Designing a nanobody against a Calx-beta domain-containing protein

The target, a Calx-beta domain-containing protein from Flavobacteriaceae, possibly just one domain of it: MRKTYRYRDLDFPVDDATEVKLTVEFLSDGGIAETLIYRSIGNNPKISDSGTELIGTGAELRGKITICITEATNSNLNEDEIRVRYLLNDTLMVEHHNLKSEEINPTIILFLKFPMP

The starting nanobody: EVQLVESGGGTVQPGGSLRLSCEVSGTFIIILAMGWDRQAPGKQRELVATISLTGDTDYADSVKGRFAISRDKDKNTVYLEMNNLKPEDTAVYYCDVAPINQGTGEEDESWGQGTQVTVSS

Predicted structure:
Amino acid sequence: MRKTYRYRDLDFPVDDATEVKLTVEFLSDGGIAETLIYRSIGNNPKISDSGTELIGTGAELRGKITICITEATNSNLNEDEIRVRYLLNDTLMVEHHNLKSEEINPTIILFLKFPMP
Amino acid sequence: EVQLVESGGGTVQPGGSLRLSCEVSGTFIIILAMGWDRQAPGKQRELVATISLTGDTDYADSVKGRFAISRDKDKNTVYLEMNNLKPEDTAVYYCDVAPINQGTGEEDESWGQGTQVTVSS
């Protein structure tokens, strides 16, 4: 099975009316990443490799489950790590990295919370 | 709470085929990985095949080229197509899933009750 890397207690304080965008930056030239954004408030958008998706407003997201799940690999022989960055409204939340010798096909899970500022 | 319904086991002659199914129901957010383990009498339980959320597959060396795993995301069902069966494939096959629990947000690995596969000459 793919090794799973979990990032919990990720708080992004945000006003009720503010839109929240999730950006995934996949930092590999020869790799593939697929990200599913599970939201209890609607459709679950997907991001291939790098991209940005609007995930809701502070009011829509607060108190509900939001989980970001990435399955990644990196076949670039000149790289020995898998690196993925996650931003909410241009704020860096997680910079994930793992050695390919530990897991070449990681699953990365972010548990996101949206408290009042 | 998840529930697993396994089916498709049985007795076949060497060289035969079977298709196992496992349908997952209940309360969960999403299922990251689905798979099949097996345990022969007196032996340790071993991983047979897995399929990831995006469809990446992995197989035990002893079954590569003979078994094929697939999943139906709409029905939360995993299948194992077993071809060219051999006596050494005789075992109880367990559905093995890892749903994310809706209440805790934790990954709660769950196994079925198992289905018997018997390959007899």
């Amino acid at each position: 099975m793919r090794k799973t890397y979990r990032y919990r207690d990720l708080d992004f304080p945000v006003d009720d009316a503010t839109e929240v965008k999730l950006t995934v930056e996949f930092l590999s030239d020869g790799g593939i990443a697929e990200t599913l954004i599970y939201r209890s408030i609607g459709n679950n958008p997907k991001i291939s490799d790098s991209g940005t998706e609007l995930i809701g407003t502070g009011a829509e997201l607060r108190g509900k489950i939001t989980i970001c799940i990435t399955e990644a690999t990196n076949s670039n022989l000149n790289e020995d790590e898998i690196r993925v960055r996650y931003l909410l409204n241009d704020t860096l939340m997680v910079e994930h990295h793992n050695l390919k010798s530990e897991e070449i096909n990681p699953t990365i899970i972010l548990f996101l919370k949206f408290p009042m500022p | 709470e998840v529930q697993l319904v396994e089916s498709g086991g049985g007795t076949v002659q060497p060289g035969g085929s079977l298709r196992l199914s496992c349908e997952v129901s209940g309360t969960f957010i999403i299922i990251l990985a689905m798979g099949w383990d097996r345990q022969a009498p007196g032996k340790q339980r071993e991983l047979v095949a897995t399929i990831s959320l995006t469809g990446d597959t992995d197989y035990a060396d002893s079954v590569k080229g003979r078994f094929a795993i697939s999943r139906d995301k709409d029905k939360n069902t995993v299948y194992l197509e077993m071809n060219n069966l051999k006596p050494e494939d005789t075992a109880v096959y367990y559905c093995d899933v890892a749903p994310i629990n809706q209440g805790t947000g934790e990954e709660d690995e769950s196994w079925g009750q198992g289905t018997q596969v018997t390959v007899s000459s």

The site combines hydrophobic strand residues (L36, Y38, I67, I69, I109, F111), the acids E34 and E71, and the arginines R2, R6 and R8. All structures and binding effects here are predictions, and nothing has been measured. Numbering is sequential along each chain.

At the start, the nanobody's CDR1 residues I29, I30 and L32 cover part of the hydrophobic patch. In CDR2, S52, L53 and T54 hydrogen-bond to target E71, and D56 pairs with target R2. In CDR3, E106 and E107 pair with target R8 and R6. Each mutant is made from the reference, the best nanobody so far, and compared with it.

What do I29P, T54D and D56L do together? The calculation strongly disfavors them, and no reliable complex emerges. I29 had lain against target Y38, I65 and I67. An aspartate at 54 may repel target E34 and E71, and leucine cannot keep the salt bridge to R2, but no single mutation can be blamed.

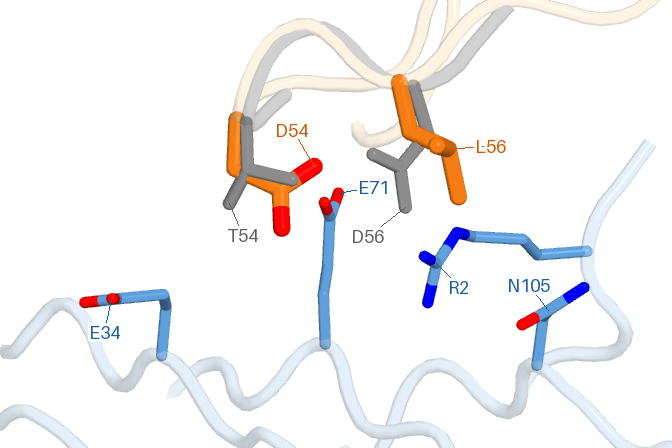
T54D and D56L laid onto the earlier pose near target R2, E34 and E71, with old side chains gray, new ones orange and target residues blue. Each close-up shows one of several predicted models, with close polar atoms joined by dashes; a bond that most other predictions lack is treated as absent in the text.

How does L53K fare? It is strongly disfavored, with no dependable pose. L53 touched target I69 while its backbone bonded to E71. Lysine probably brings a charge into a spot that needs hydrophobic packing.

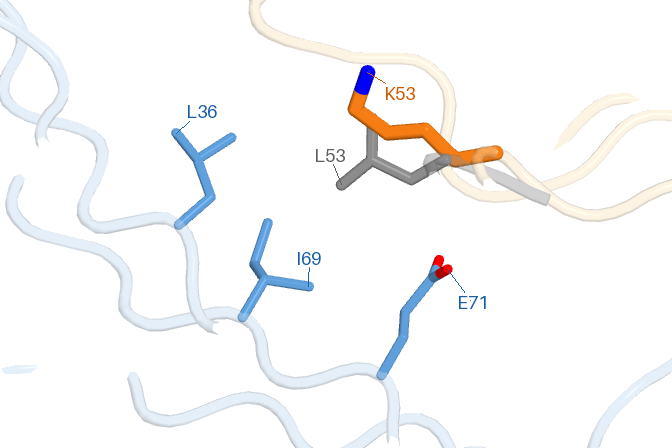
L53K with target L36, I69 and E71.

What about S52M, I100L and G105I? This mutant is heavily disfavored and cannot be placed with confidence. Methionine lacks the hydroxyl that S52 offered target E71. The two CDR3 residues only grazed the target, and each mutation's share is unknown.

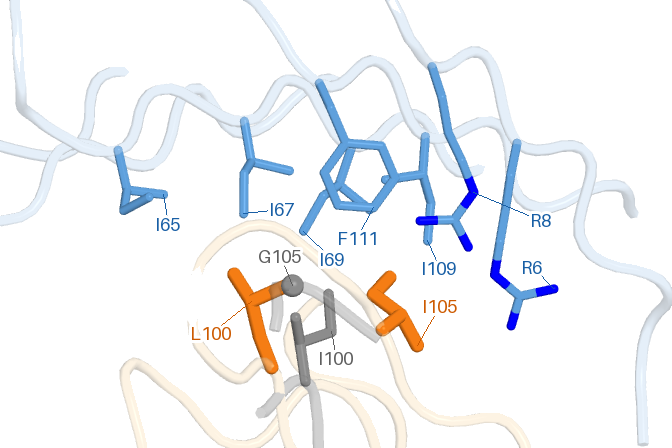
G105I and I100L with target R6, R8, I65, I67, I69, I109 and F111.

What happens with A33S and N101F? The calculation favors the pair, which joins the reference. Neither position contacts the target steadily, before or after. However, nanobody I100 now rests on target I109 and F111, while E106 loses its salt bridge to R8. The benefit may come indirectly, through the shape of CDR3.

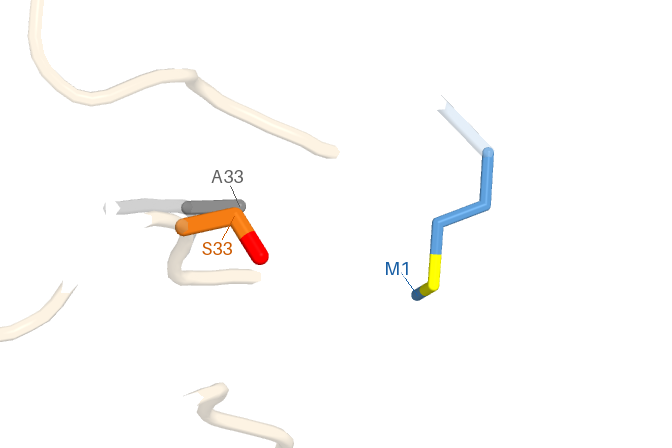
A33S with target M1.

How do S52E and E106D compare? They are disfavored by the calculation. E52 reaches target R2 but replaces a hydrogen bond to E71 with a nearby negative charge, and nanobody D56 also ends up close to that acid. Repulsion is a plausible cause, though D106, which just brushes target R6, may contribute.

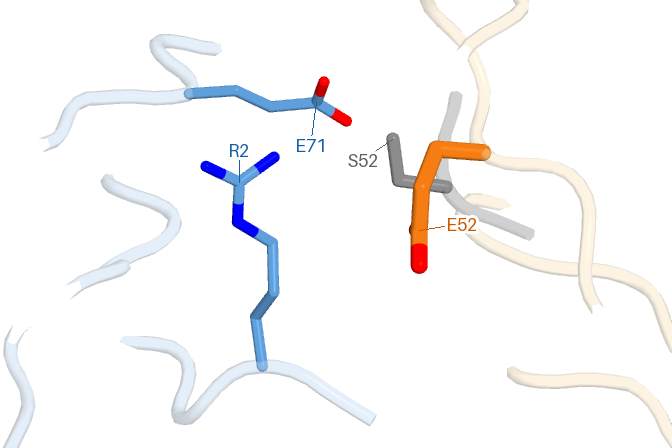
S52E with target R2 and E71.

What does the charge reversal E106R do? The prediction is essentially unchanged, and the reference stays. Neither side chain holds a steady target contact, which probably explains the tolerance.

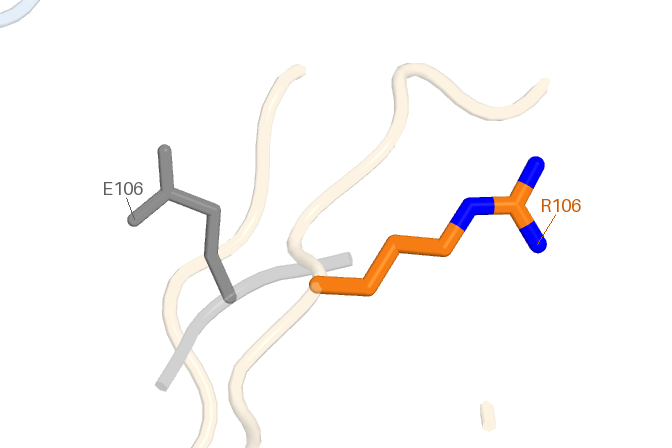
E106R, with the old binder laid onto the new pose and no target residue close enough to draw.

What comes of D56Y, T57L and G103L? They are strongly favored, and all three enter the reference. Y56 trades the salt bridge for packing against target R2 and N105, plus a hydrogen bond to N105. An aromatic ring suits the long, flat-ended side chain of arginine. L57 has no steady contact, and L103 skims target I65.

The pose also moves. Nanobody I30 takes over target Y38 and I67 from I29, and L53 reaches Y38. This mutant alone cannot apportion the credit.

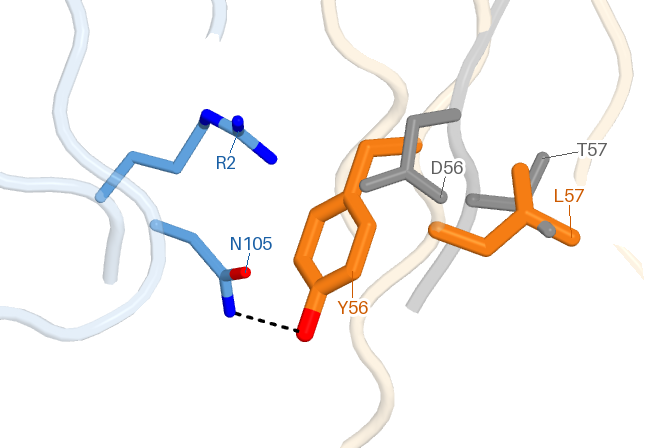
D56Y and T57L with target R2 and N105.

Where do T54Y, L103K and G105L lead? The calculation disfavors the combination. Y54 spreads across target E34, T35 and L36 and bonds to the backbone there, but the side-chain hydrogen bond to E71 is gone. L105 adds packing on target I65 and F111, while K103 has no steady partner. Nanobody I29 also reclaims Y38 and I67 from I30. The new contacts apparently fail to repay these changes.

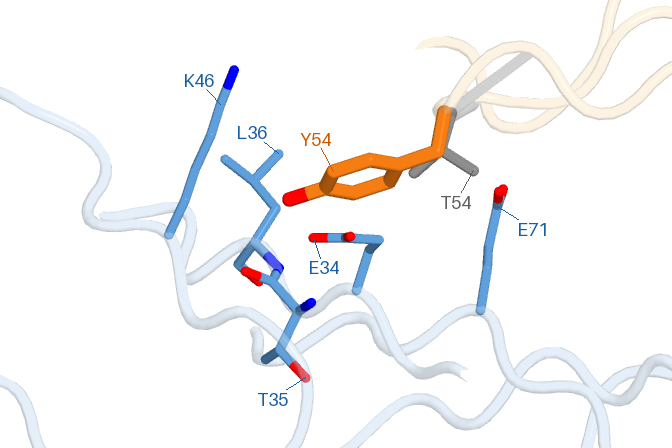
T54Y with target E34, T35, L36, K46 and E71.

What is the effect of Y56S? It is strongly disfavored. Serine hardly reaches target R2 and loses the contacts with N105. The pose shifts, taking nanobody I30 off target I67. This single mutation suggests that the tyrosine matters to the reference, and that simply removing the original acid is not enough.

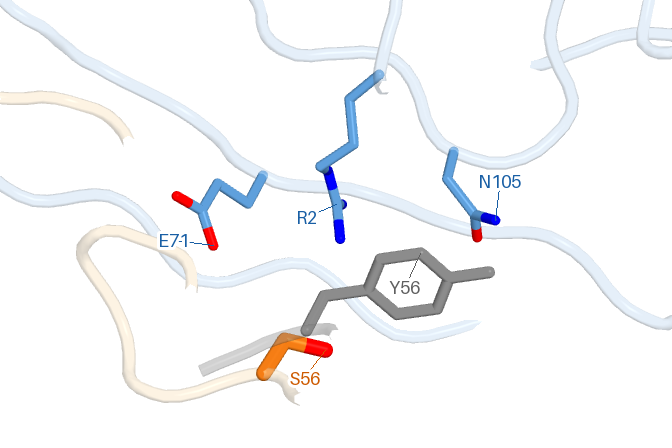
Y56S with target R2, E71 and N105.

How does L53I compare? The calculation disfavors it by a wide margin. Isoleucine still meets target L36 and I69 but misses Y38, and the backbone bonds from nanobody positions 53 and 54 to E71 disappear. Branching next to the backbone may keep the loop from seating properly.

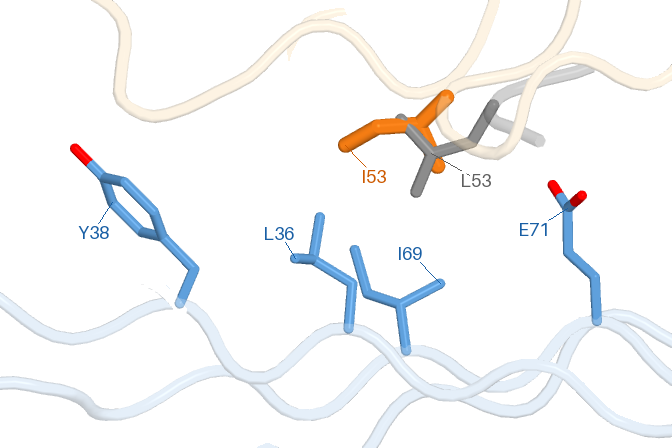
L53I with target L36, Y38, I69 and E71.

What does I30Y bring? This mutant is strongly disfavored. The ring touches target L36, Y38 and I69 but gives up I67. Nanobody L53 leaves Y38, and G105 loses its backbone bond to target R8. The larger residue seems to disturb the fit across the interface.

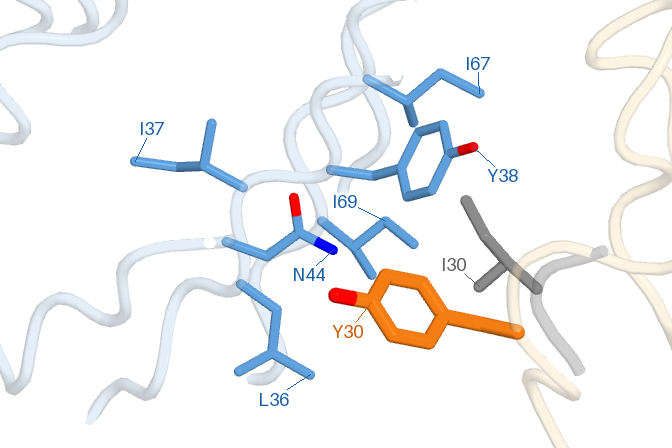
I30Y with target L36, I37, Y38, N44, I67 and I69.

What about L53V, Y56K and G105R? They too are heavily disfavored, and the pose shifts. V53 keeps only target L36, and the backbone bonds to E71 are lost. K56 puts a positive charge beside target R2, while R105 no longer bonds to target R8. Any of these could be costly.

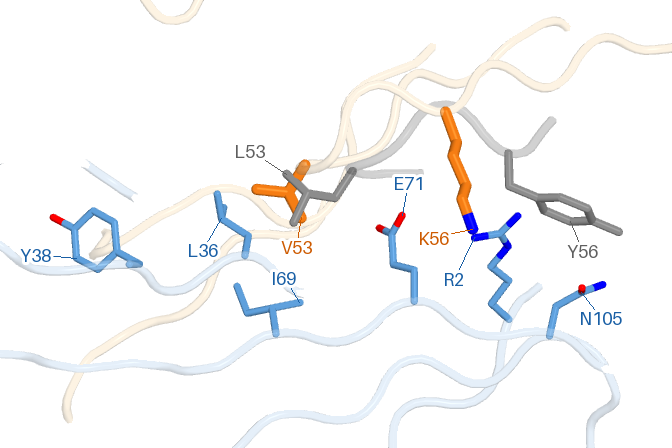
L53V and Y56K with target R2, L36, Y38, I69, E71 and N105.

How do L53G, T54H and E107S fare? The calculation strongly disfavors them, again with a changed pose. Glycine has no side chain to cover target L36, Y38 and I69. H54 still hydrogen-bonds to E71, but the loop's backbone bonds to it vanish. S107 offers target R6 a hydrogen bond in place of salt bridges to R6 and R8. The costs cannot be separated.

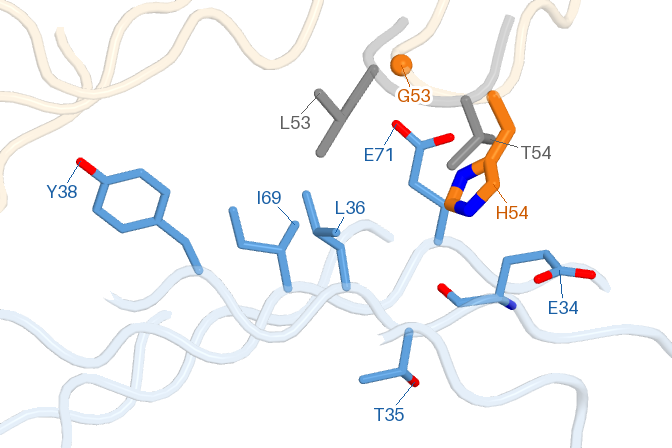
T54H and L53G with target E34, T35, L36, Y38, I69 and E71.

What follows from L103V? It is strongly disfavored. Leucine only grazed target I65, and valine has no steady contact, which hardly explains so large an effect. The loss may be indirect, since nanobody I30 leaves target I67 and I29 returns to Y38 and I67.

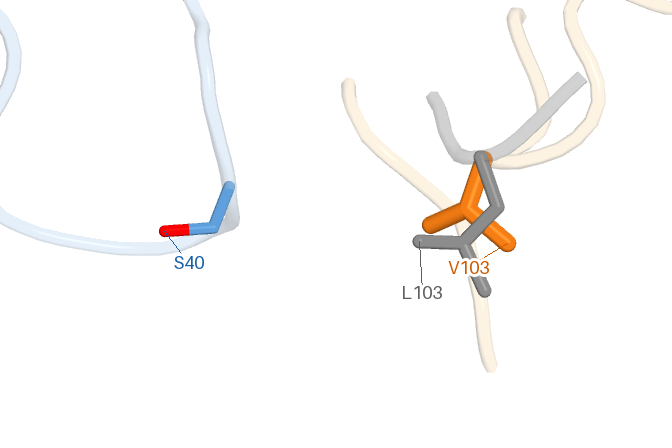
L103V with target S40.

What does P99T do? It is favored by the calculation and is carried into the reference. Position 99 has no steady target contact either way, but its neighbor I100 now packs against target I67, I109 and F111, although L53 lets go of Y38. Removing proline's backbone constraint may let CDR3 settle onto the hydrophobic patch.

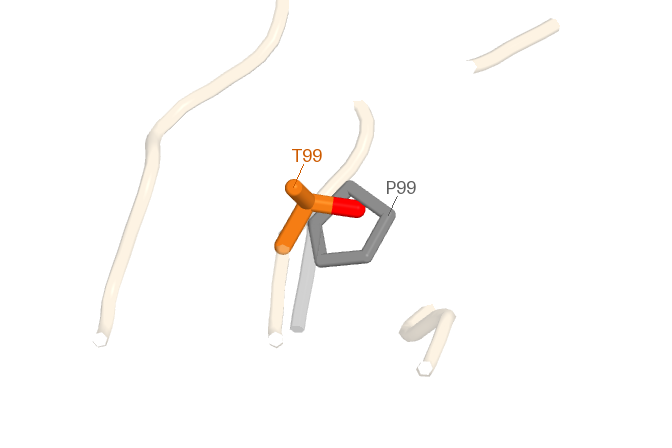
P99T, with no target residue close enough to draw.

How about T104S? The calculation sees little difference, so the reference stands. Both residues just brush target I65, and the missing methyl group seems to matter little.

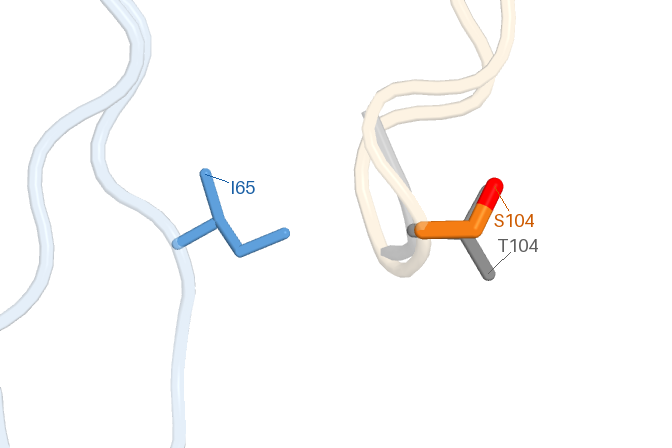
T104S with target I65.

What happens with F28S? The result is about level, and the mutation is not kept. Neither residue engages the target steadily. Nanobody Q102 loses its packing on target Y38, at no evident cost.

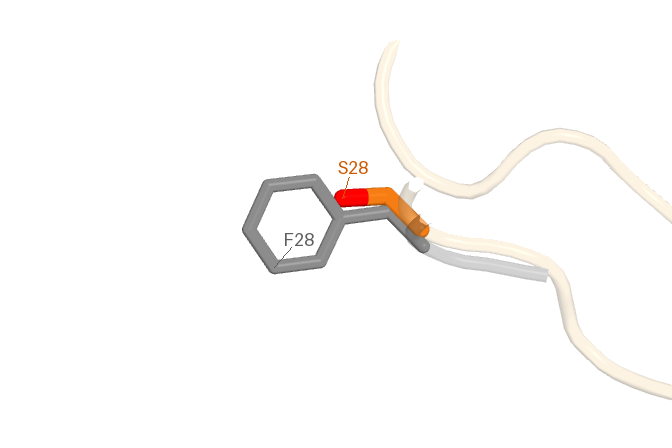
F28S, with no target residue near enough to show.

How does L103D fare? It is neither favored nor disfavored, and L103 stays. Aspartate still skims target I65, and nanobody Q102 gains a hydrogen bond to the backbone of target R39. Position 103 therefore need not be hydrophobic, at least in this reference. Valine's earlier penalty may reflect its branched shape or the different loop around it.

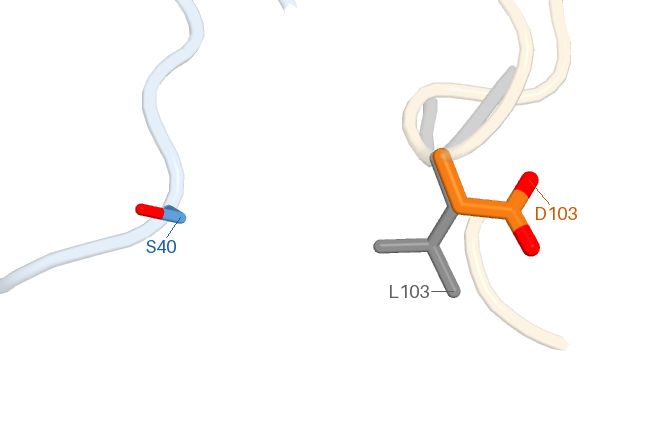
L103D with target S40.

What do F28S, E106R and D108E do together? They leave the prediction much as it was and are not adopted. None of these positions has a steady target contact, and Q102 again slips off target Y38, as it did with F28S alone.

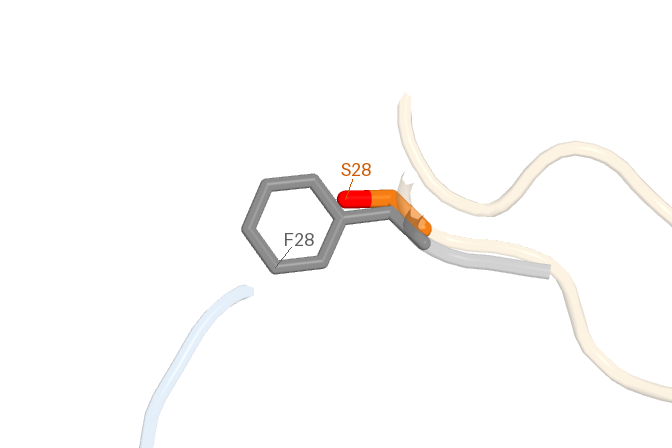
F28S in the combined mutant, with no target residue close enough to draw.

The best design overall carries A33S, D56Y, T57L, P99T, N101F and G103L. The calculation strongly favors it over the start, and its interface is modelled with confidence.

Its sequence: EVQLVESGGGTVQPGGSLRLSCEVSGTFIIILSMGWDRQAPGKQRELVATISLTGYLDYADSVKGRFAISRDKDKNTVYLEMNNLKPEDTAVYYCDVATIFQLTGEEDESWGQGTQVTVSS

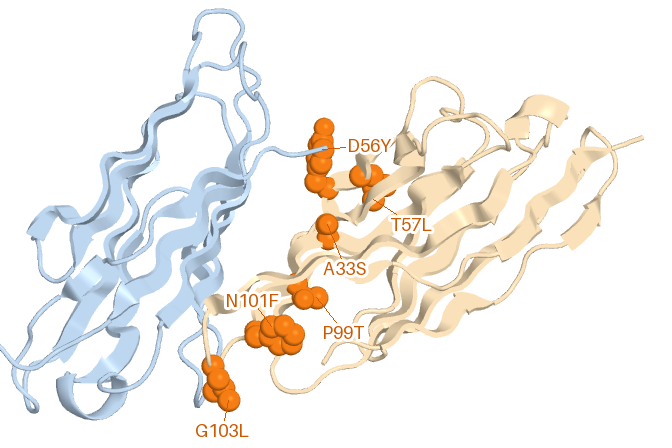
The whole final complex, with the target pale blue, the nanobody pale orange and side chains that differ from the start as orange spheres.

Against this target, the predictions favor well-fitted aliphatic side chains on the hydrophobic strands. Nanobody I30 covers target Y38 and I67, L32 covers I69 and I109, and I100 covers I67, I109 and F111. Position 53, on target L36 and I69, prefers leucine, even over isoleucine.

Target E71 appears best served by the small hydroxyl residues S52 and T54 and the backbone of nanobody positions 53 and 54, although 52 and 54 were only changed alongside other mutations. Tyrosine at 56 suits target R2. The acidic E107 pairs with target R6 and R8, and the backbone of nanobody G105 also bonds to R8.

The predictions argue against a bulky ring at 30, serine at 56 and valine at 103, and more tentatively against acids beside target E71 or a base beside R2. Nanobody positions 28, 104 and 106 tolerate the changes tried. Residues away from the contact surface also deserve attention, since threonine at 99 improves predicted binding without itself holding the target.